The target was a FecR/PupR family sigma factor regulator from an unclassified Pseudomonas.

Target sequence: MNSQPSPPTFERDQQALDWWTRLRSDDVTAHERNTFELWRLDPLNTNVYKKCRDALALARTARSFAQNPHVC

Starting antibody Fv, numbered sequentially along each chain: VH: QVHLVQSGSELKKPGASVKVSCKASGYSLTDTFIKWVRQAPGQGLEWMGWINAETGKPAYAQGFTGRFVFSLDTSVDTAFLEISSLKTEDTGIYYCATSELVKDEEDGEWVLVMAVWGRGTLVTVSS VL: QSVLTQPPSASGTPGQSVNISCSGSSSNILSNDVYWYQQLPGTAPKLLIYRNNERYSGVPDRFSGSKSDTSASLAISGLRSEDEADYYCATWDTSLRAWLFGGGTKLTVL

Structure prediction before any mutation:
Amino acid sequence: MNSQPSPPTFERDQQALDWWTRLRSDDVTAHERNTFELWRLDPLNTNVYKKCRDALALARTARSFAQNPHVC
Amino acid sequence: QVHLVQSGSELKKPGASVKVSCKASGYSLTDTFIKWVRQAPGQGLEWMGWINAETGKPAYAQGFTGRFVFSLDTSVDTAFLEISSLKTEDTGIYYCATSELVKDEEDGEWVLVMAVWGRGTLVTVSS
Amino acid sequence: QSVLTQPPSASGTPGQSVNISCSGSSSNILSNDVYWYQQLPGTAPKLLIYRNNERYSGVPDRFSGSKSDTSASLAISGLRSEDEADYYCATWDTSLRAWLFGGGTKLTVL
Repeated sequence: MNSQPSPPTFERDQQALDWWTRLRSDDVTAHERNTFELWRLDPLNTNVYKKCRDALALARTARSFAQNPHVC
Repeated sequence: QVHLVQSGSELKKPGASVKVSCKASGYSLTDTFIKWVRQAPGQGLEWMGWINAETGKPAYAQGFTGRFVFSLDTSVDTAFLEISSLKTEDTGIYYCATSELVKDEEDGEWVLVMAVWGRGTLVTVSS
Repeated sequence: QSVLTQPPSASGTPGQSVNISCSGSSSNILSNDVYWYQQLPGTAPKLLIYRNNERYSGVPDRFSGSKSDTSASLAISGLRSEDEADYYCATWDTSLRAWLFGGGTKLTVL
């Protein structure tokens, strides 16, 4: 039986930051956005992306958070 | 821009079946979700579920896991809602809807917003 | 009843402002973006507001949205007779894994 554990917290934070960055590019496609939506069906991913988005909105005034995936 | 064209009104007796169509034009269905929304007469909007147009896999909201079936024919860019064993309480307008990719002007994120709706199909179930 | 709670009705006179509330929970409004729809009589819903406070293309700036904690609000200023419609909030619920609509608010412009 195959089982796949949830990603460690650092990997989930990095995935959220990667998505945050990707979704702000000028060449994002509907397919990629839908892939992100499927990723967010996991409540842990929903929560981490919300935290990442909120933290990075604050970081625009502080400039210290955008390069640290643990901020997410 | 995607347009959704729905089939015409249906008058059915209890126990019959109905199949409502929702044809997309302007873009391919293969990169989107088709969502289904019911509205009983004089009532609010009720989300029924969606079908992933890329994979053909449906998901049903609670209360819609029985007599309701979503399907696709991608060769003609058409989604379908089939309701079996119709009851008088199935009377209502059935909308299909899909999302549009838009850029949030404030933070730059491309998001999907459910802005494209069919005009609805009235299904009347009466003895 | 609806998981997202709206007052069943609201009213105002032309030129006034009205707010329509939408109450939810930590699994929906707190965690996810809120959308607002206008449904004119006999027509399909039309998107007004996405991501809590962003106006959809072509929506007049007298429509605005806000969100605080587990509640959201649609504000309509400078009321016009054509604003008489049903208004629905909507959001995703992560516990139910479902899209939710509020019960709807019928706005009457007197």

All structures and binding outcomes here were computed, and none was measured experimentally.

The first round looked at leucine in place of heavy-chain Glu106. The predicted call was no real change, so the starting design remained the reference, the best so far. This CDR-H3 glutamate only grazed target Arg60 and leucine found no lasting partner, suggesting that the position contributed little.

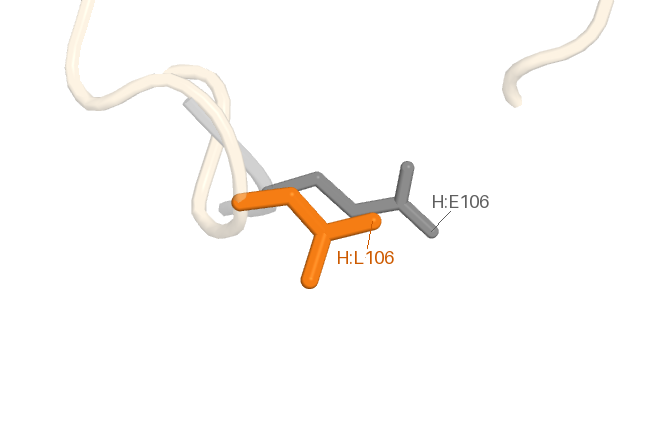
Leucine in place of heavy-chain Glu106, with the old side chain gray and the new one orange; target residues, blue in close-ups, were too distant to draw. Each close-up shows one of several predicted models, with close polar atoms joined by dashes; a bond that most other predictions lack is treated as absent in the text.

The variant with glycine in place of heavy-chain Asp31 lost predicted affinity and was dropped. Both residues hydrogen-bonded to target Asn34 through the CDR-H1 backbone, so the contacts did not explain the loss.

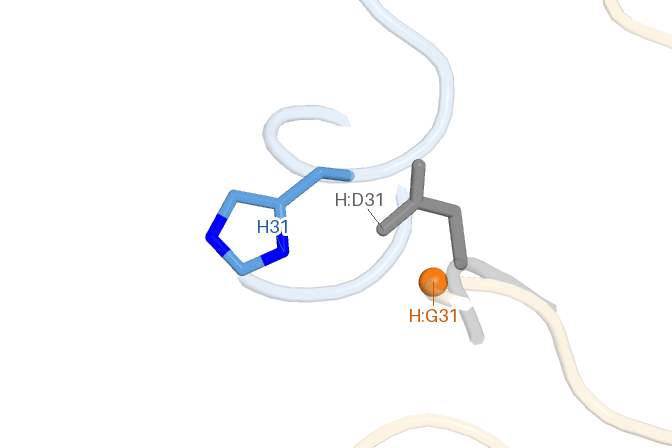
Glycine in place of heavy-chain Asp31, with target His31.

With glutamine in place of heavy-chain Asp107, the antibody was predicted to bind less tightly than the reference. Glutamine kept the backbone hydrogen bond to target Arg24 and rested against target Arg53, but the salt bridge to Arg24 became an ordinary hydrogen bond. Contacts with target Leu38 and Thr46 also disappeared. A neutral amide probably suited these arginines less well than an acid.

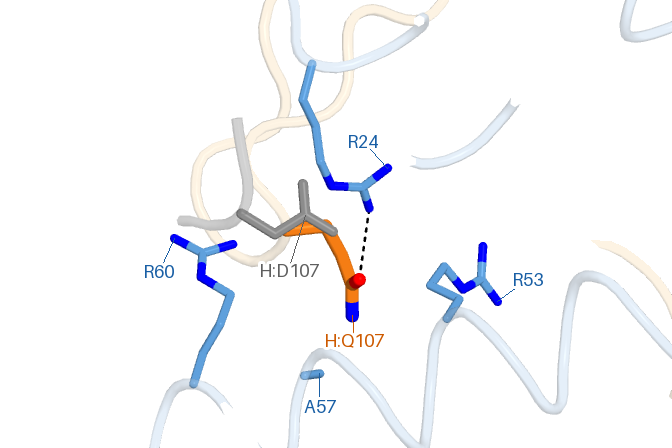
Glutamine in place of heavy-chain Asp107, with target Arg24, Arg53, Ala57 and Arg60.

The next round tried tyrosine in place of heavy-chain Leu101, and the prediction was weaker binding. Leucine lay against target Thr29 and Arg33, whereas tyrosine kept only Arg33. Elsewhere CDR-H3 gained backbone hydrogen bonds to target Arg60 but lost packing against target Tyr49 and Asn34, so the larger ring may have nudged the loop.

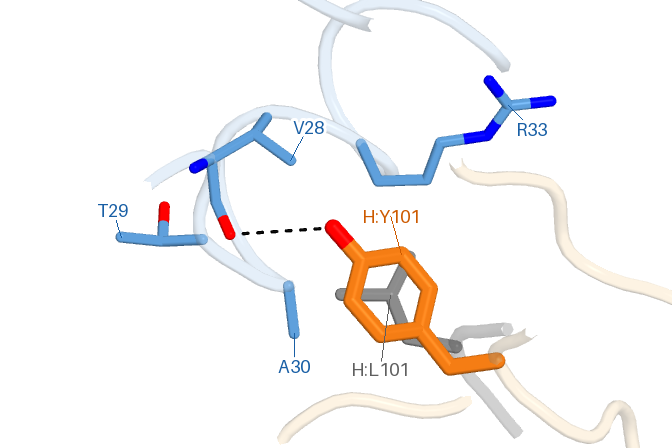
Tyrosine in place of heavy-chain Leu101, with target Val28, Thr29, Ala30 and Arg33.

The variant with glutamate in place of heavy-chain Asp107 gained a great deal of predicted affinity and became the reference. Glutamate retained the backbone hydrogen bond and salt bridge to target Arg24, while adding a salt bridge and packing with target Arg53. Its extra methylene probably let one acid serve both arginines. Among other changes, light-chain Asn32 gained a hydrogen bond to target Arg40, and heavy-chain Lys103 lost its salt bridge to target Asp26.

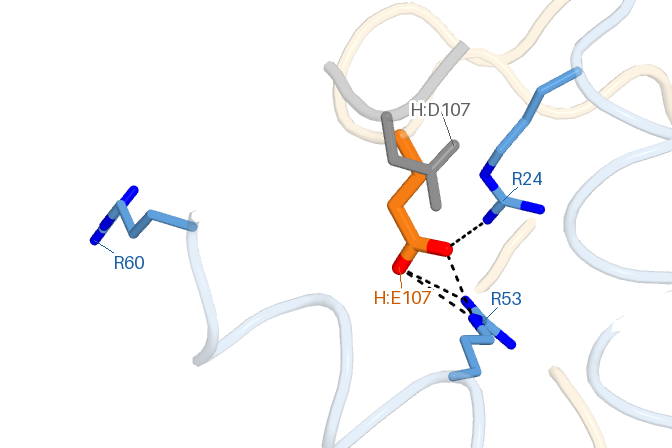
Glutamate in place of heavy-chain Asp107, with target Arg24, Arg53 and Arg60.

With phenylalanine in place of light-chain Trp92, the antibody was predicted to bind more tightly than the reference, and the replacement was carried forward alongside heavy-chain Glu107. Either ring at this CDR-L3 position sat against target Leu41. The smaller one may have fitted more comfortably, though the contacts showed no difference.

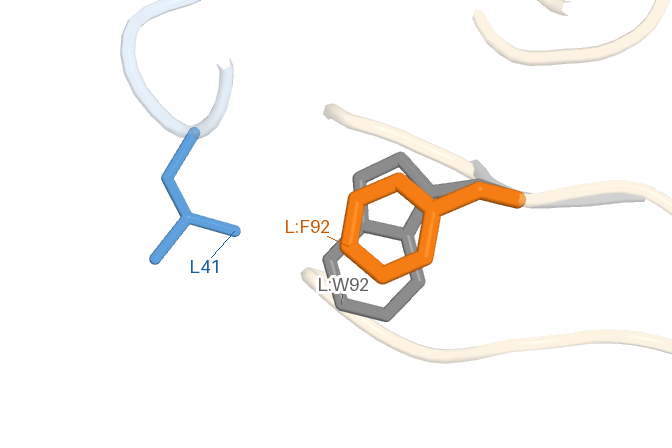
Phenylalanine in place of light-chain Trp92, with target Leu41.

Glutamine in place of heavy-chain Trp110 came next, and the predicted call was reduced binding. Glutamine preserved the hydrogen bonds to target Leu23, Ser25 and Arg33 and the contact with target Val28, and added packing on Leu23. The contacts offered no clear cause, although a flexible amide may cover this surface less well than a broad, rigid indole.

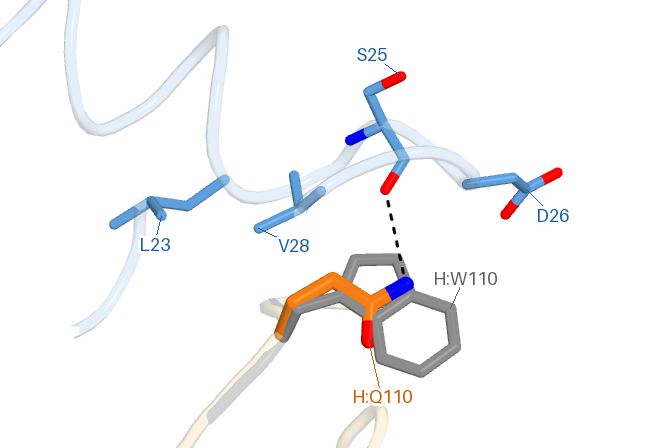
Glutamine in place of heavy-chain Trp110, with target Leu23, Ser25, Asp26 and Val28.

The variant with proline in place of heavy-chain Glu107 suffered a large loss of predicted affinity. It could not be placed reliably on the target, so its contacts were unknown. Proline lacks the charge that paired with target Arg24 and Arg53 and also constrains the backbone, either of which could have mattered.

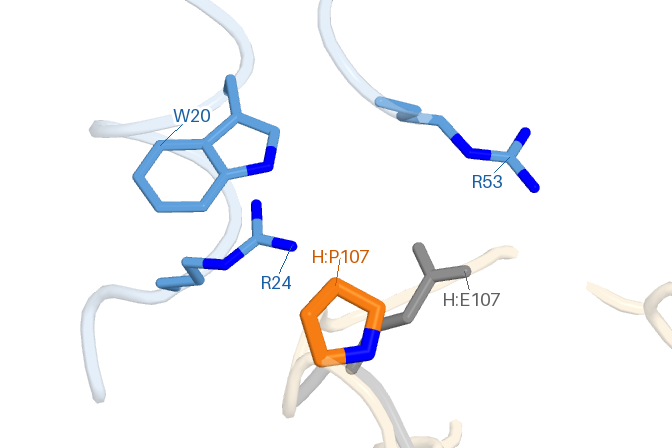
Proline in place of heavy-chain Glu107, with target Trp20, Arg24 and Arg53.

With glutamate in place of heavy-chain Trp110, modelled binding was far weaker than for the reference, and no trustworthy arrangement of the complex emerged. Tryptophan had covered target Val28 and hydrogen-bonded to the backbone of target Ser25. A carboxylate, unlike tryptophan or glutamine, cannot donate a hydrogen bond, and it may also have been repelled by nearby target Asp26.

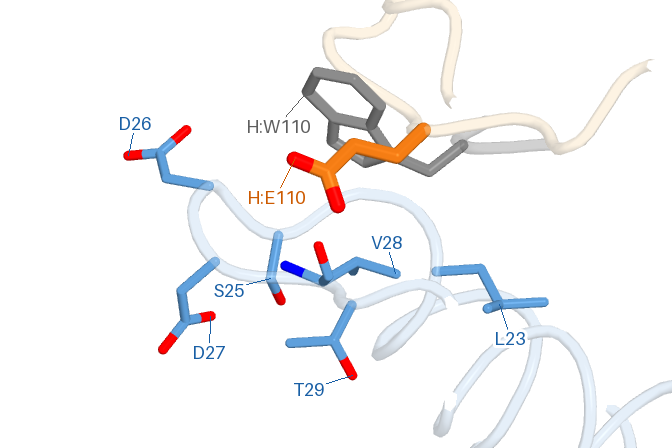
Glutamate in place of heavy-chain Trp110, laid onto the earlier design's pose, with target Leu23, Ser25, Asp26, Asp27, Val28 and Thr29.

Another round returned to glycine in place of heavy-chain Asp31, now on the updated reference. The prediction was much weaker binding. Here the aspartate side chain hydrogen-bonded to target Asn34, while glycine offered a backbone bond, and heavy-chain Glu109 lost its packing against target Tyr49. Added loop flexibility could have contributed to both glycine results.

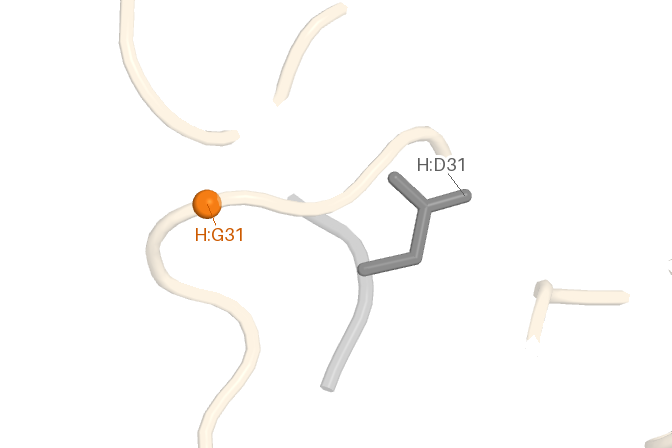
Glycine in place of heavy-chain Asp31, with the old binder laid onto the new pose and no target residue near enough to draw.

The variant with aspartate in place of heavy-chain Glu109 lost predicted affinity heavily. Glutamate formed salt bridges with target Arg24 and Arg33, and both packed against and hydrogen-bonded to target Tyr49. Aspartate kept the Arg33 bridge but gave up the Arg24 bridge and the Tyr49 contacts. Since the charge was unchanged, shorter reach was the likely cause.

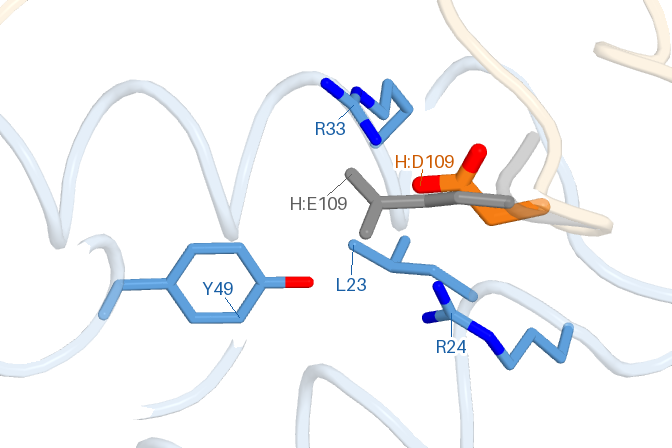
Aspartate in place of heavy-chain Glu109, with target Leu23, Arg24, Arg33 and Tyr49.

With aspartate in place of heavy-chain Glu107, restoring the starting residue, the antibody was predicted to bind far less tightly than the reference. Aspartate still held target Arg24 but lost the salt bridge and packing with target Arg53. Together with the glutamine result, this suggested that the position needed both length and charge.

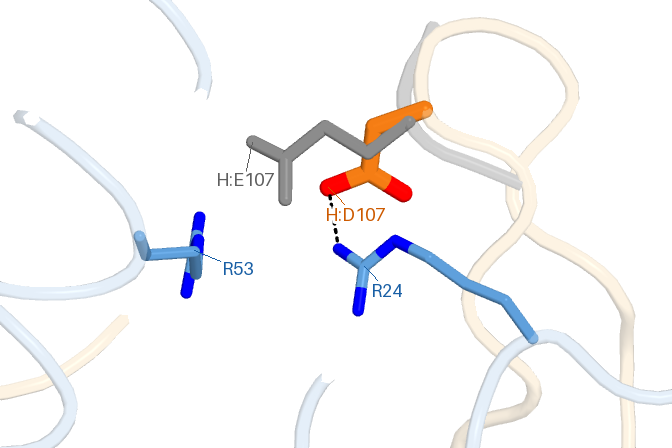
Aspartate in place of heavy-chain Glu107, with target Arg24 and Arg53.

The following round examined arginine in place of light-chain Phe92. Predicted binding was about the same, and phenylalanine stayed. Arginine exchanged the contact with target Leu41 for hydrogen bonds to target Thr46 and the backbone of target Arg40. It also lay against that like-charged arginine, whose bond to light-chain Asn32 vanished, so gains and costs may have cancelled.

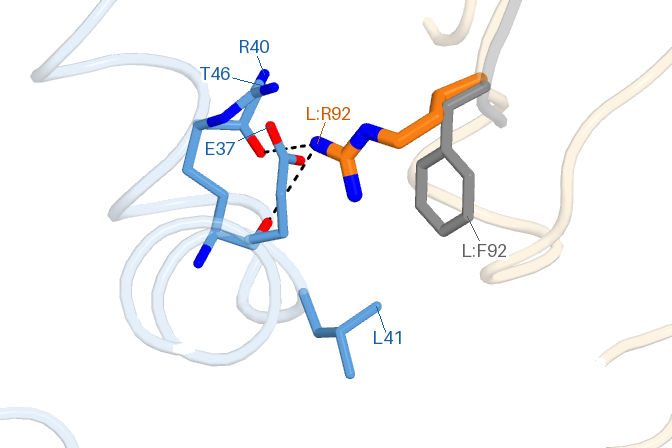
Arginine in place of light-chain Phe92, with target Glu37, Arg40, Leu41 and Thr46.

The variant with proline in place of heavy-chain Gly108 fell sharply in predicted affinity, and its position on the target was uncertain. Glycine had only brushed target Leu23 and Arg24, but it linked heavy-chain Glu107 and Glu109. It probably allowed a backbone shape that aimed both acids at the target and that proline could not adopt.

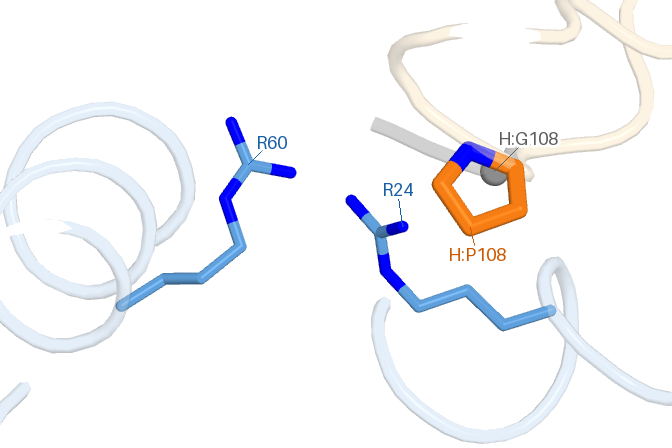
Proline in place of heavy-chain Gly108, with target Arg24 and Arg60.

With glycine in place of light-chain Leu30, the antibody was expected to bind about as tightly as the reference, which was retained. Both residues made only marginal contact with target Lys50, consistent with a CDR-L1 position at the edge of the interface.

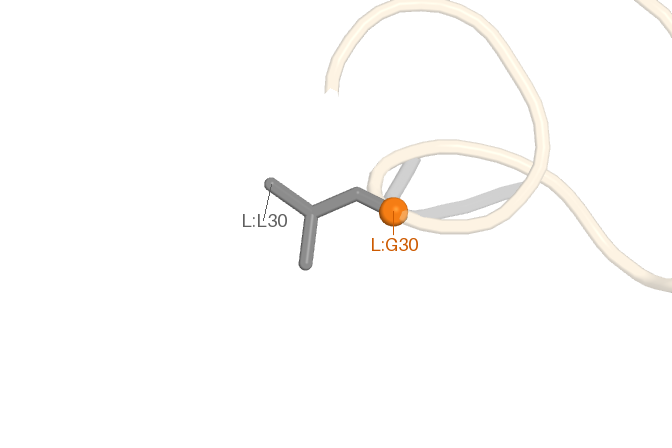
Glycine in place of light-chain Leu30, with no target residue near enough to draw.

Tyrosine in place of heavy-chain Leu112 was examined next, and the predicted call was greatly reduced binding. Leucine nestled against target Ala30 and Arg33, while tyrosine touched only Arg33. The antibody shifted on the target, and heavy-chain Leu101 lost its contact with target Thr29. The ring was probably too bulky for the site.

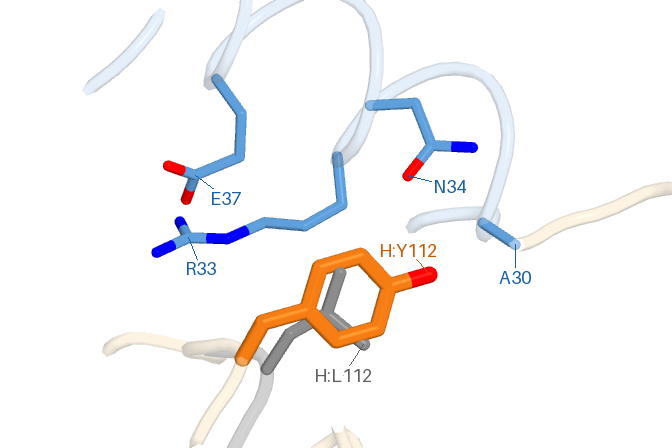
Tyrosine in place of heavy-chain Leu112, with target Ala30, Arg33, Asn34 and Glu37.

The variant with glutamine in place of light-chain Asp33 showed a large drop in computed affinity. The salt bridge to target Arg53 dwindled to a glancing contact, the antibody moved, and packing on target Tyr49 and the hydrogen bond to target Arg40 were lost. The negative charge appeared to help hold the light chain in position.

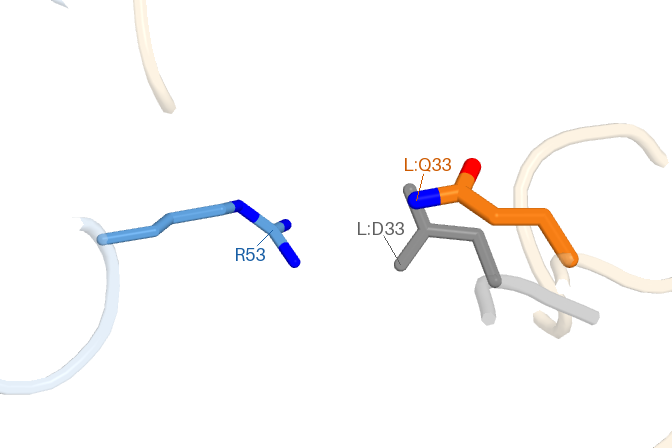
Glutamine in place of light-chain Asp33, with target Arg53.

With aspartate in place of light-chain Asn32, the antibody was predicted to bind far less tightly than the reference. The hydrogen bond to target Arg40 became a salt bridge, so the contacts did not account for the result. Stripping water from another acid right beside light-chain Asp33 may have cost more than the bridge returned.

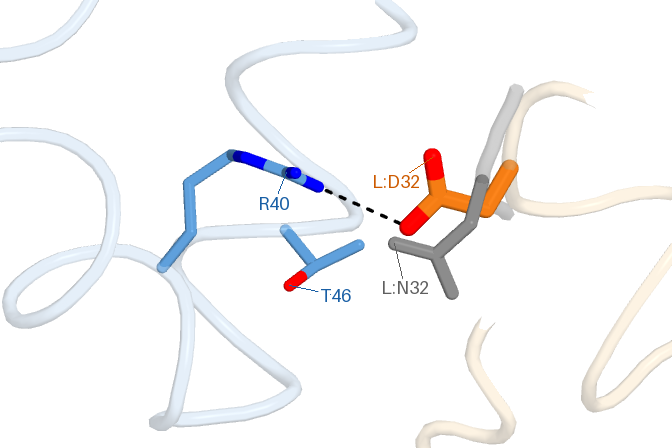
Aspartate in place of light-chain Asn32, with target Arg40 and Thr46.

The best design overall carried glutamate in place of heavy-chain Asp107 and phenylalanine in place of light-chain Trp92. It was predicted to bind far better than the starting antibody, with a confidently modelled interface.

Final sequence: VH: QVHLVQSGSELKKPGASVKVSCKASGYSLTDTFIKWVRQAPGQGLEWMGWINAETGKPAYAQGFTGRFVFSLDTSVDTAFLEISSLKTEDTGIYYCATSELVKDEEEGEWVLVMAVWGRGTLVTVSS VL: QSVLTQPPSASGTPGQSVNISCSGSSSNILSNDVYWYQQLPGTAPKLLIYRNNERYSGVPDRFSGSKSDTSASLAISGLRSEDEADYYCATFDTSLRAWLFGGGTKLTVL

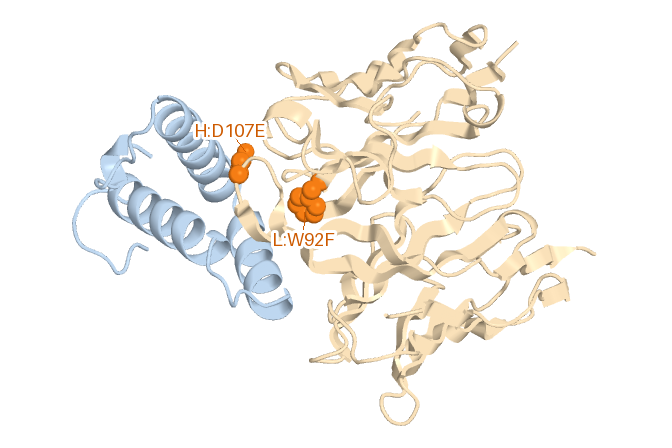
The whole final complex, with the target pale blue, the antibody pale orange and the side chains that differed from the start as orange spheres.

Above all, the predictions favored acids that could reach target Arg24, Arg33 and Arg53. Heavy-chain positions 107 and 109 did best with glutamate, linked by Gly108, and light-chain position 33 with aspartate. Around them, the preferred heavy-chain side chains were Trp110 against target Val28, Leu101 and Leu112 along target Thr29, Ala30 and Arg33, and Asp31 beside target Asn34. Neutral light-chain Asn32 suited target Arg40, and light-chain Phe92 suited target Leu41, although arginine did about as well at that position through different contacts. Heavy-chain Glu106 and light-chain Leu30 each tolerated the replacement tried.

The predictions argued against shortening or neutralizing the central acids, and against proline at heavy-chain 107 or 108, tyrosine at heavy-chain 101 or 112, glutamine or glutamate at heavy-chain 110, and glycine at heavy-chain 31. Nor did they reward negative charge everywhere: even on this arginine-rich surface, a new salt bridge from light-chain position 32 came with much weaker predicted binding.